Interviewer: How does a binder grip a surface that mixes aromatic rings with acidic side chains? The site is on a DUF5783 family protein from Halomicroarcula laminariae, and the binder is a nanobody, numbered sequentially along its chain.

The target sequence is MTDFDPEQFEDKYANYFPQLQKAYQQAFEVMNDRYDSELVHAIDQQILNESEPFYDDDQGFYVELPESPVDRLTAIIVDDEKLSTVLEEYVGQIETELHDIFGVER

The starting nanobody is QVQLVESGGGLVQPGGSLRLSCAASGFILSKFAMNWYRQVPGQGLEWVTSILIKGRTNYADSVKGRFTVSRDNPKSTVSLQMNSLKPEDTGVYYCMAVRLSAGSFDHWGQGTQVTVSS

Predicted complex (target, then binder):
């Protein structure tokens, strides 16, 4: 279930889709408990829905965000500095969940 | 209503070419990674190619150099150019859209038949 092969991650949606879904869902639950639910939903729906997870042997799992991610949030009004902070934490949480689910050391 | 509709399949001789099209409606194509799969009779689904949200492409070894995937986000279409076709490429080709989020989901088309035969 958690055996990870970096070559198979090149076709991550065919090989690892359930694990990717689980990582995003678990990170959402952590963030939704920590921050305002409307903010976390907006980040998920307006920024993270255009994100992509990757793996690198040196770096481990990382998540690429779309261009100008702060500008994509329109569902609520929030200070840009707060949004950037929460977004960084959320991305970090997704990366943590990926490492945990795949059994890869950080 | 979310739909993916493949077209462009048909009968072609070995060495020939076909261009498949996948038309999306009911969702914003640019937010999805797009994939092509094929089903060969008597076998499971085989991944053929992906084109990611930012336009990066990956190909199965069996089609690399012969197939080219592209996306046209304003027209809500993905295309698969298939050159130098072989009998082994025969199958039903499916377009699939996928997105990750807290409510991640995938959508599949109904498929289009490609037959490569003398």
């Amino acid at each position: 279930m958690t055996d990870f092969d970096p070559e198979q991650f090149e076709d991550k949606y065919a090989n690892y889709f359930p694990q990717l879904q689980k990582a995003y869902q678990q990170a959402f639950e952590v963030m939704n408990d920590r921050y305002d639910s409307e903010l976390v939903h907006a980040i998920d729906q307006q920024i993270l829905n255009e994100s992509e997870p990757f793996y690198d042997d040196d770096q481990g799992f990382y998540v690429e965000l779309p261009e100008s991610p702060v500008d994509r949030l329109t569902a609520i009004i929030v200070d840009d500095e707060k949004l950037s902070t929460v977004l960084e934490e959320y991305v970090g949480q997704i990366e943590t969940e990926l490492h945990d689910i795949f059994g890869v050391e950080r | 209503q979310v739909q993916l509709v493949e077209s462009g399949g048909g009968l072609v001789q070995p060495g020939g070419s076909l261009r498949l099209s996948c038309a999306a409606s009911g969702f914003i194509l640019s937010k999805f990674a797009m994939n092509w799969y094929r089903q060969v009779p008597g076998q499971g689904l085989e991944w053929v190619t992906s084109i990611l949200i930012k336009g990066r492409t990956n190909y199965a070894d069996s089609v690399k150099g012969r197939f080219t995937v592209s996306r046209d986000n304003p027209k809500s279409t993905v295309s698969l150019q298939m050159n130098s076709l072989k009998p082994e490429d025969t199958g039903v080709y499916y377009c699939m859209a996928v997105r990750l989020s807290a409510g991640s989901f995938d959508h599949w088309g109904q498929g289009t038949q490609v037959t490569v035969s003398s």

Designer: It has to cover the rings without leaving charged groups buried and unpaired. Every structure and binding effect here is a computational prediction, not a measurement.

Interviewer: How would you describe the impact of leucine 100 to serine, in CDR3?

Designer: Strongly negative, most likely. Leu100 nestles among the target's Tyr13, Phe17, Leu20, Tyr24 and Pro53. Serine is probably too small and polar to fill that hydrophobic pocket, and the variant has no reliable docking position.

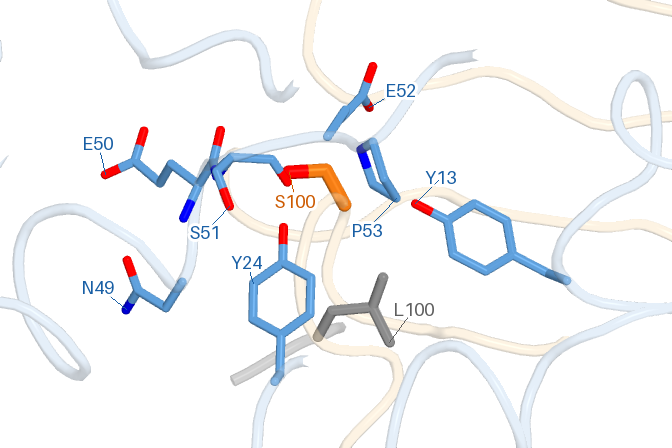
Leucine 100 to serine, overlaid on the earlier pose near Tyr13, Tyr24 and Pro53, with the old side chain gray, the new orange and target residues blue. Only one of the repeated predictions is pictured each time, with dashes for its possible hydrogen bonds; only those that persist from model to model count as bonds in the text.

Interviewer: Do serine 101 to leucine and aspartate 106 to tryptophan improve binding?

Designer: No, predicted binding is far worse. Ser101 touches the target's Asn49, and Asp106 grazes its Phe17. Added bulk may crowd CDR3, but with no dependable pose, neither substitution can be singled out.

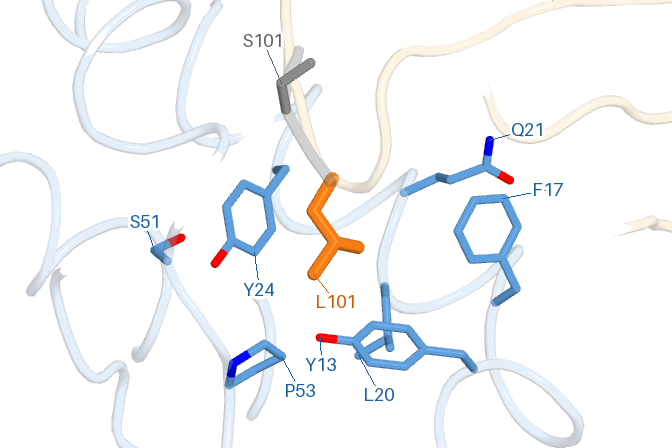
Serine 101 to leucine, with target Phe17, Gln21 and Tyr24.

Interviewer: Say whether arginine 56 to leucine with arginine 99 to isoleucine hurts or helps.

Designer: It hurts badly in the prediction. Arg56, in CDR2, lies against the target's Phe54 and forms a salt bridge with Glu64, while Arg99 touches Asn49. The variant docks uncertainly, perhaps because two positive charges are lost beside an acidic surface.

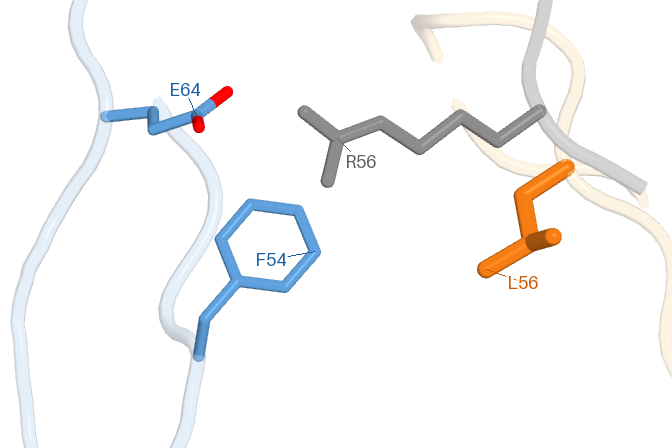
Arginine 56 to leucine, with target Phe54 and Glu64.

Interviewer: What is the impact of arginine 99 to asparagine with serine 101 to glycine?

Designer: Negligible, most likely. Both contacts with the target's Asn49 fade, while the binder's Ser104 trades packing against Gln21 for a hydrogen bond, possibly compensating. The starting nanobody remains the best design so far.

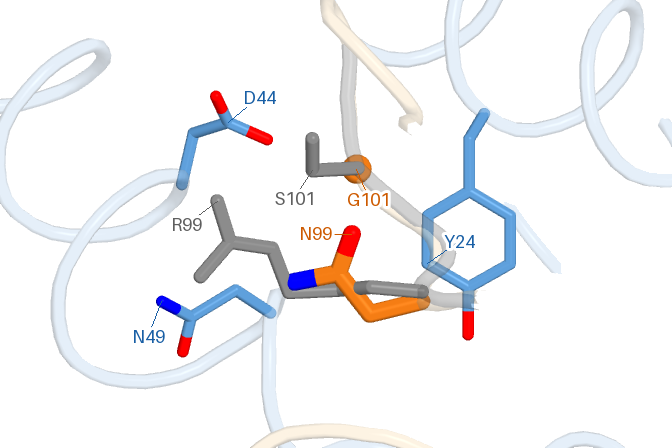
Arginine 99 to asparagine and serine 101 to glycine, with target Tyr24, Asp44 and Asn49.

Interviewer: Does valine 98 to leucine improve binding?

Designer: No, it is predicted to weaken it. Both side chains meet the target's Tyr13 and Phe17, but the longer one seems to shift the binder. Despite new salt bridges elsewhere, CDR2 loses its hold on Phe54, and framework Tyr37 leaves the target's Ala14.

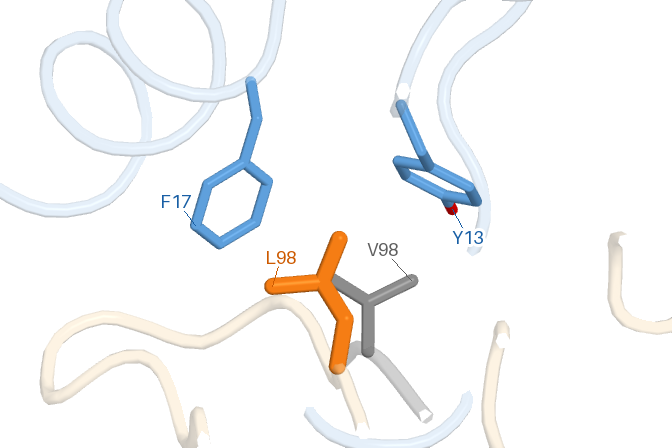
Valine 98 to leucine, with target Tyr13 and Phe17.

Interviewer: Does leucine 52 to tryptophan hurt or help?

Designer: It hurts predicted binding severely. Leu52, in CDR2, rests against Glu52 and Phe54 on a target strand. Tryptophan yields no convincing complex, suggesting too little room for its rings.

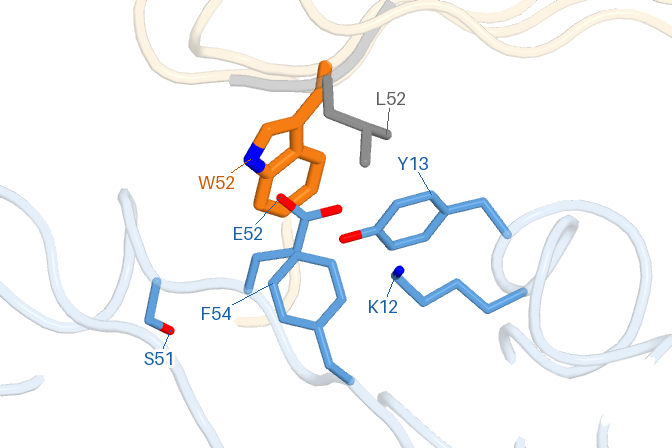
Leucine 52 to tryptophan, with target Tyr13, Glu52 and Phe54.

Interviewer: How would you describe the impact of serine 104 to valine?

Designer: Strongly negative, most likely. Ser104 sits against the target's helical Phe17 and Gln21. Valine's branch may not fit there, though the pose is too uncertain to show it.

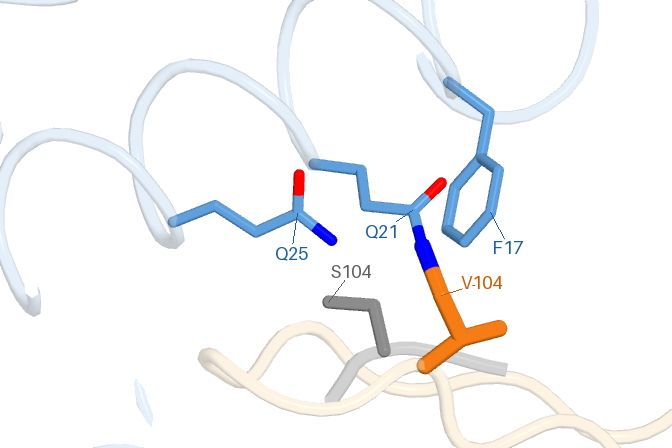
Serine 104 to valine, with target Phe17, Gln21 and Gln25.

Interviewer: Do alanine 102 to serine and aspartate 106 to isoleucine improve binding?

Designer: Yes, by prediction. Ser102 keeps alanine's contact with the target's Phe28 and its backbone hydrogen bond to Asp44, and adds a side-chain bond to that aspartate. Ile106 leans on Phe17, which aspartate only brushed. Either could explain the gain, and both carry forward.

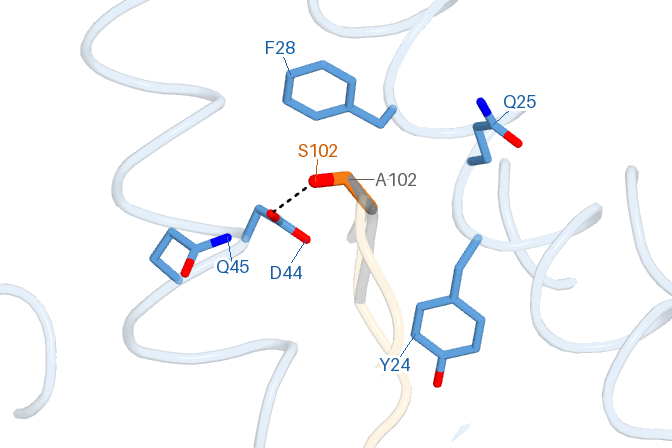
Alanine 102 to serine, with target Phe28 and Asp44.

Interviewer: Say whether arginine 99 to glutamine hurts or helps.

Designer: It helps, the prediction says. Glutamine retains the contact with the target's Asn49 and adds a hydrogen bond to its backbone. The shorter amide apparently suits that spot, and it joins the best design so far.

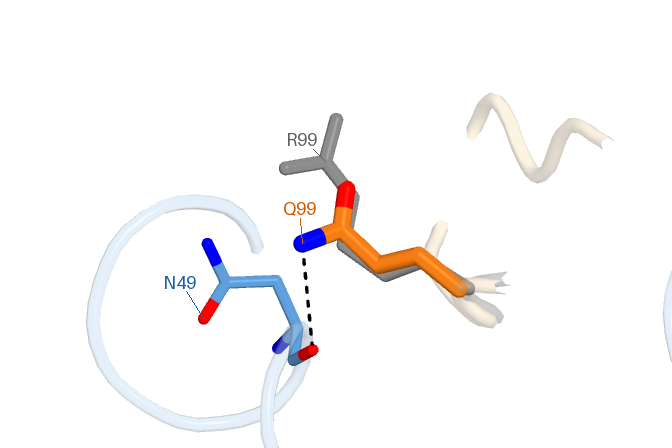
Arginine 99 to glutamine, with target Asn49.

Interviewer: What is the impact of phenylalanine 105 to glutamine with isoleucine 106 to valine?

Designer: Positive, most likely, so both stay. Phe105 only skims the target's Phe17, and Gln105 makes no lasting contact. Val106 meets Phe17 as isoleucine does. These contacts don't explain the gain.

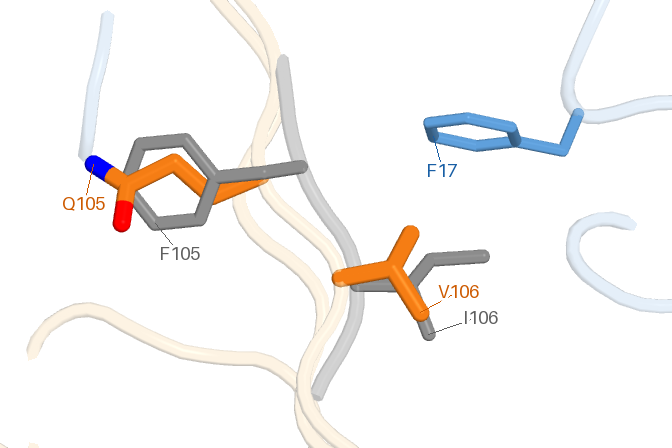
Phenylalanine 105 to glutamine and isoleucine 106 to valine, with target Phe17.

Interviewer: Do lysine 31 to proline and arginine 56 to serine improve binding?

Designer: No, modelled binding is much worse. In CDR1, proline still touches the target's Glu50, as lysine does, but Ser56 gives up both Phe54 and the Glu64 salt bridge. That loss could be responsible, as could proline's rigidity or the missing lysine charge.

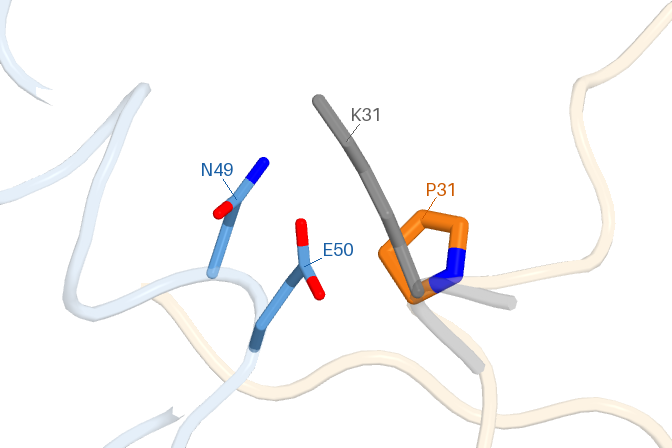
Lysine 31 to proline, with target Asn49 and Glu50.

Interviewer: Does lysine 31 to asparagine with serine 104 to asparagine hurt or help?

Designer: It is expected to hurt greatly. Asn31 stays against the target's Glu50, but Asn104 holds only Gln21, losing Phe17. Other contacts rearrange, and framework Tyr37 loses a hydrogen bond to the backbone of target Ala14. Either substitution could be the cause.

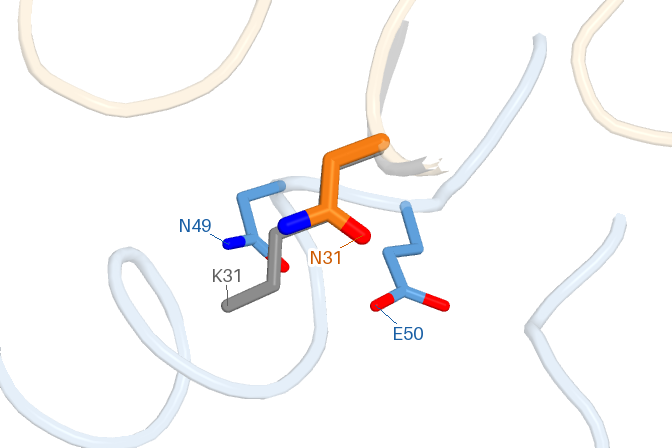
Lysine 31 to asparagine, with target Asn49 and Glu50.

Interviewer: How would you describe arginine 56 to leucine with serine 101 to methionine?

Designer: Negligible in effect, most likely, and neither is kept. Leu56 retains the target's Phe54 without the salt bridge, while Met101 reaches beyond Asn49 to Asp44 and Gln45. The changes may offset each other. Here, at least, the salt bridge looks dispensable, and position 101 accepts a long, flexible side chain.

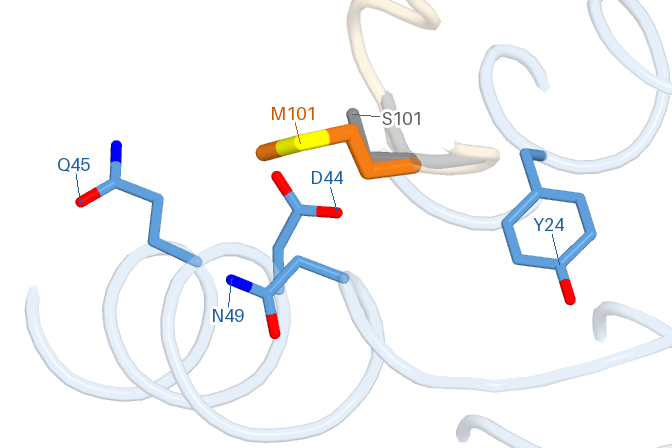
Serine 101 to methionine, with target Asp44, Gln45 and Asn49.

Interviewer: Do glycine 103 to glutamine and serine 104 to alanine improve binding?

Designer: No, the prediction is roughly neutral, so the best design so far stands. Position 103 has no stable target contact either way. Ala104 preserves serine's contacts with Phe17 and Gln21, suggesting that small size matters more than the hydroxyl.

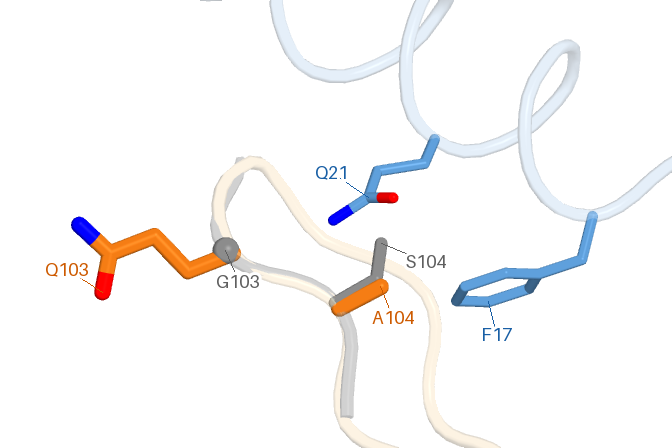
Glycine 103 to glutamine and serine 104 to alanine, with target Phe17 and Gln21.

Interviewer: Say whether glutamine 99 to arginine hurts or helps.

Designer: It hurts sharply, as modelled. Arginine still touches the target's Asn49 but loses the hydrogen bond to its backbone, supporting the idea that this bond underlies glutamine's advantage.

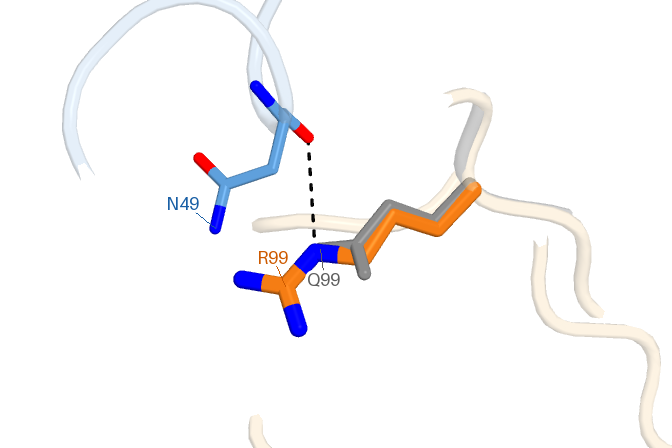
Glutamine 99 to arginine, with target Asn49.

Interviewer: What is the impact of isoleucine 53 to methionine with asparagine 58 to tyrosine, both in CDR2?

Designer: Negative, most likely. Met53 keeps the target's Glu50 but loses isoleucine's packing and backbone hydrogen bond with Glu52. Tyr58 makes fuller contact with the target's Glu10 than asparagine does, while framework Trp47 loses that contact. Loosening the grip on the strand may be costly, but the substitutions can't be separated.

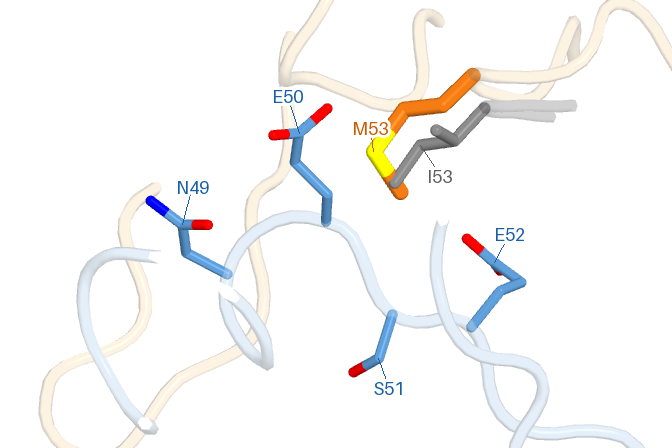
Isoleucine 53 to methionine, with target Glu50 and Glu52.

Interviewer: Do leucine 100 to glutamate and valine 106 to threonine improve binding?

Designer: No, computed binding is far worse, with no trustworthy pose. Glutamate would put a charge in the hydrophobic pocket, and threonine a hydroxyl against the target's Phe17. The serine result at 100 makes glutamate the likelier cause.

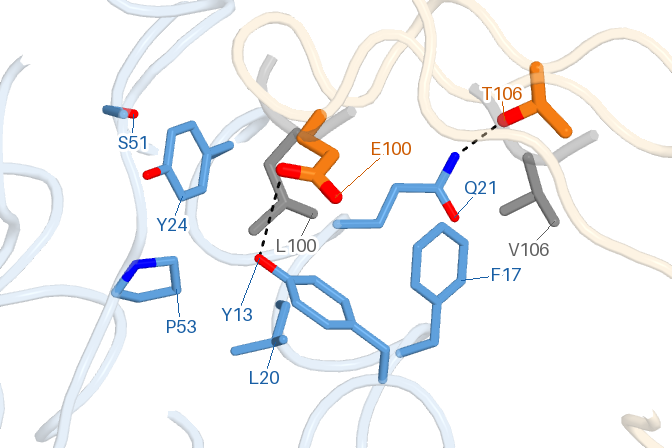
Leucine 100 to glutamate and valine 106 to threonine, with target Tyr13, Phe17, Leu20 and Tyr24.

Interviewer: Which design comes out best overall?

Designer: The one carrying Gln99, Ser102, Gln105 and Val106, all in CDR3. It has a confidently modelled interface and is predicted to bind far better than the start.

Its sequence is QVQLVESGGGLVQPGGSLRLSCAASGFILSKFAMNWYRQVPGQGLEWVTSILIKGRTNYADSVKGRFTVSRDNPKSTVSLQMNSLKPEDTGVYYCMAVQLSSGSQVHWGQGTQVTVSS

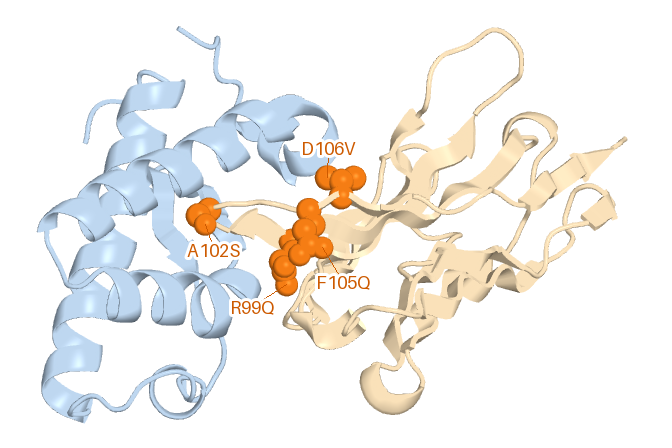
The final complex, with the target pale blue, the binder pale orange and side chains that differ from the start as orange spheres.

Interviewer: What does this target want from a binder?

Designer: The predictions favor a hydrophobic center, with Leu100 in the target's aromatic pocket, Val98 against Tyr13 and Phe17, and a modest aliphatic side chain at 106. Around it, they favor neutral hydrogen-bond donors: Gln99 for the target's Asn49 backbone and probably Ser102 for Asp44. Position 104 does best small, as serine or alanine.

In CDR2, they favor keeping Leu52 and Ile53 along the target's strand and, more tentatively, a side chain at 56 that reaches Phe54. They argue against polar residues at 100, arginine at 99, and extra bulk at 52, 98 or 104.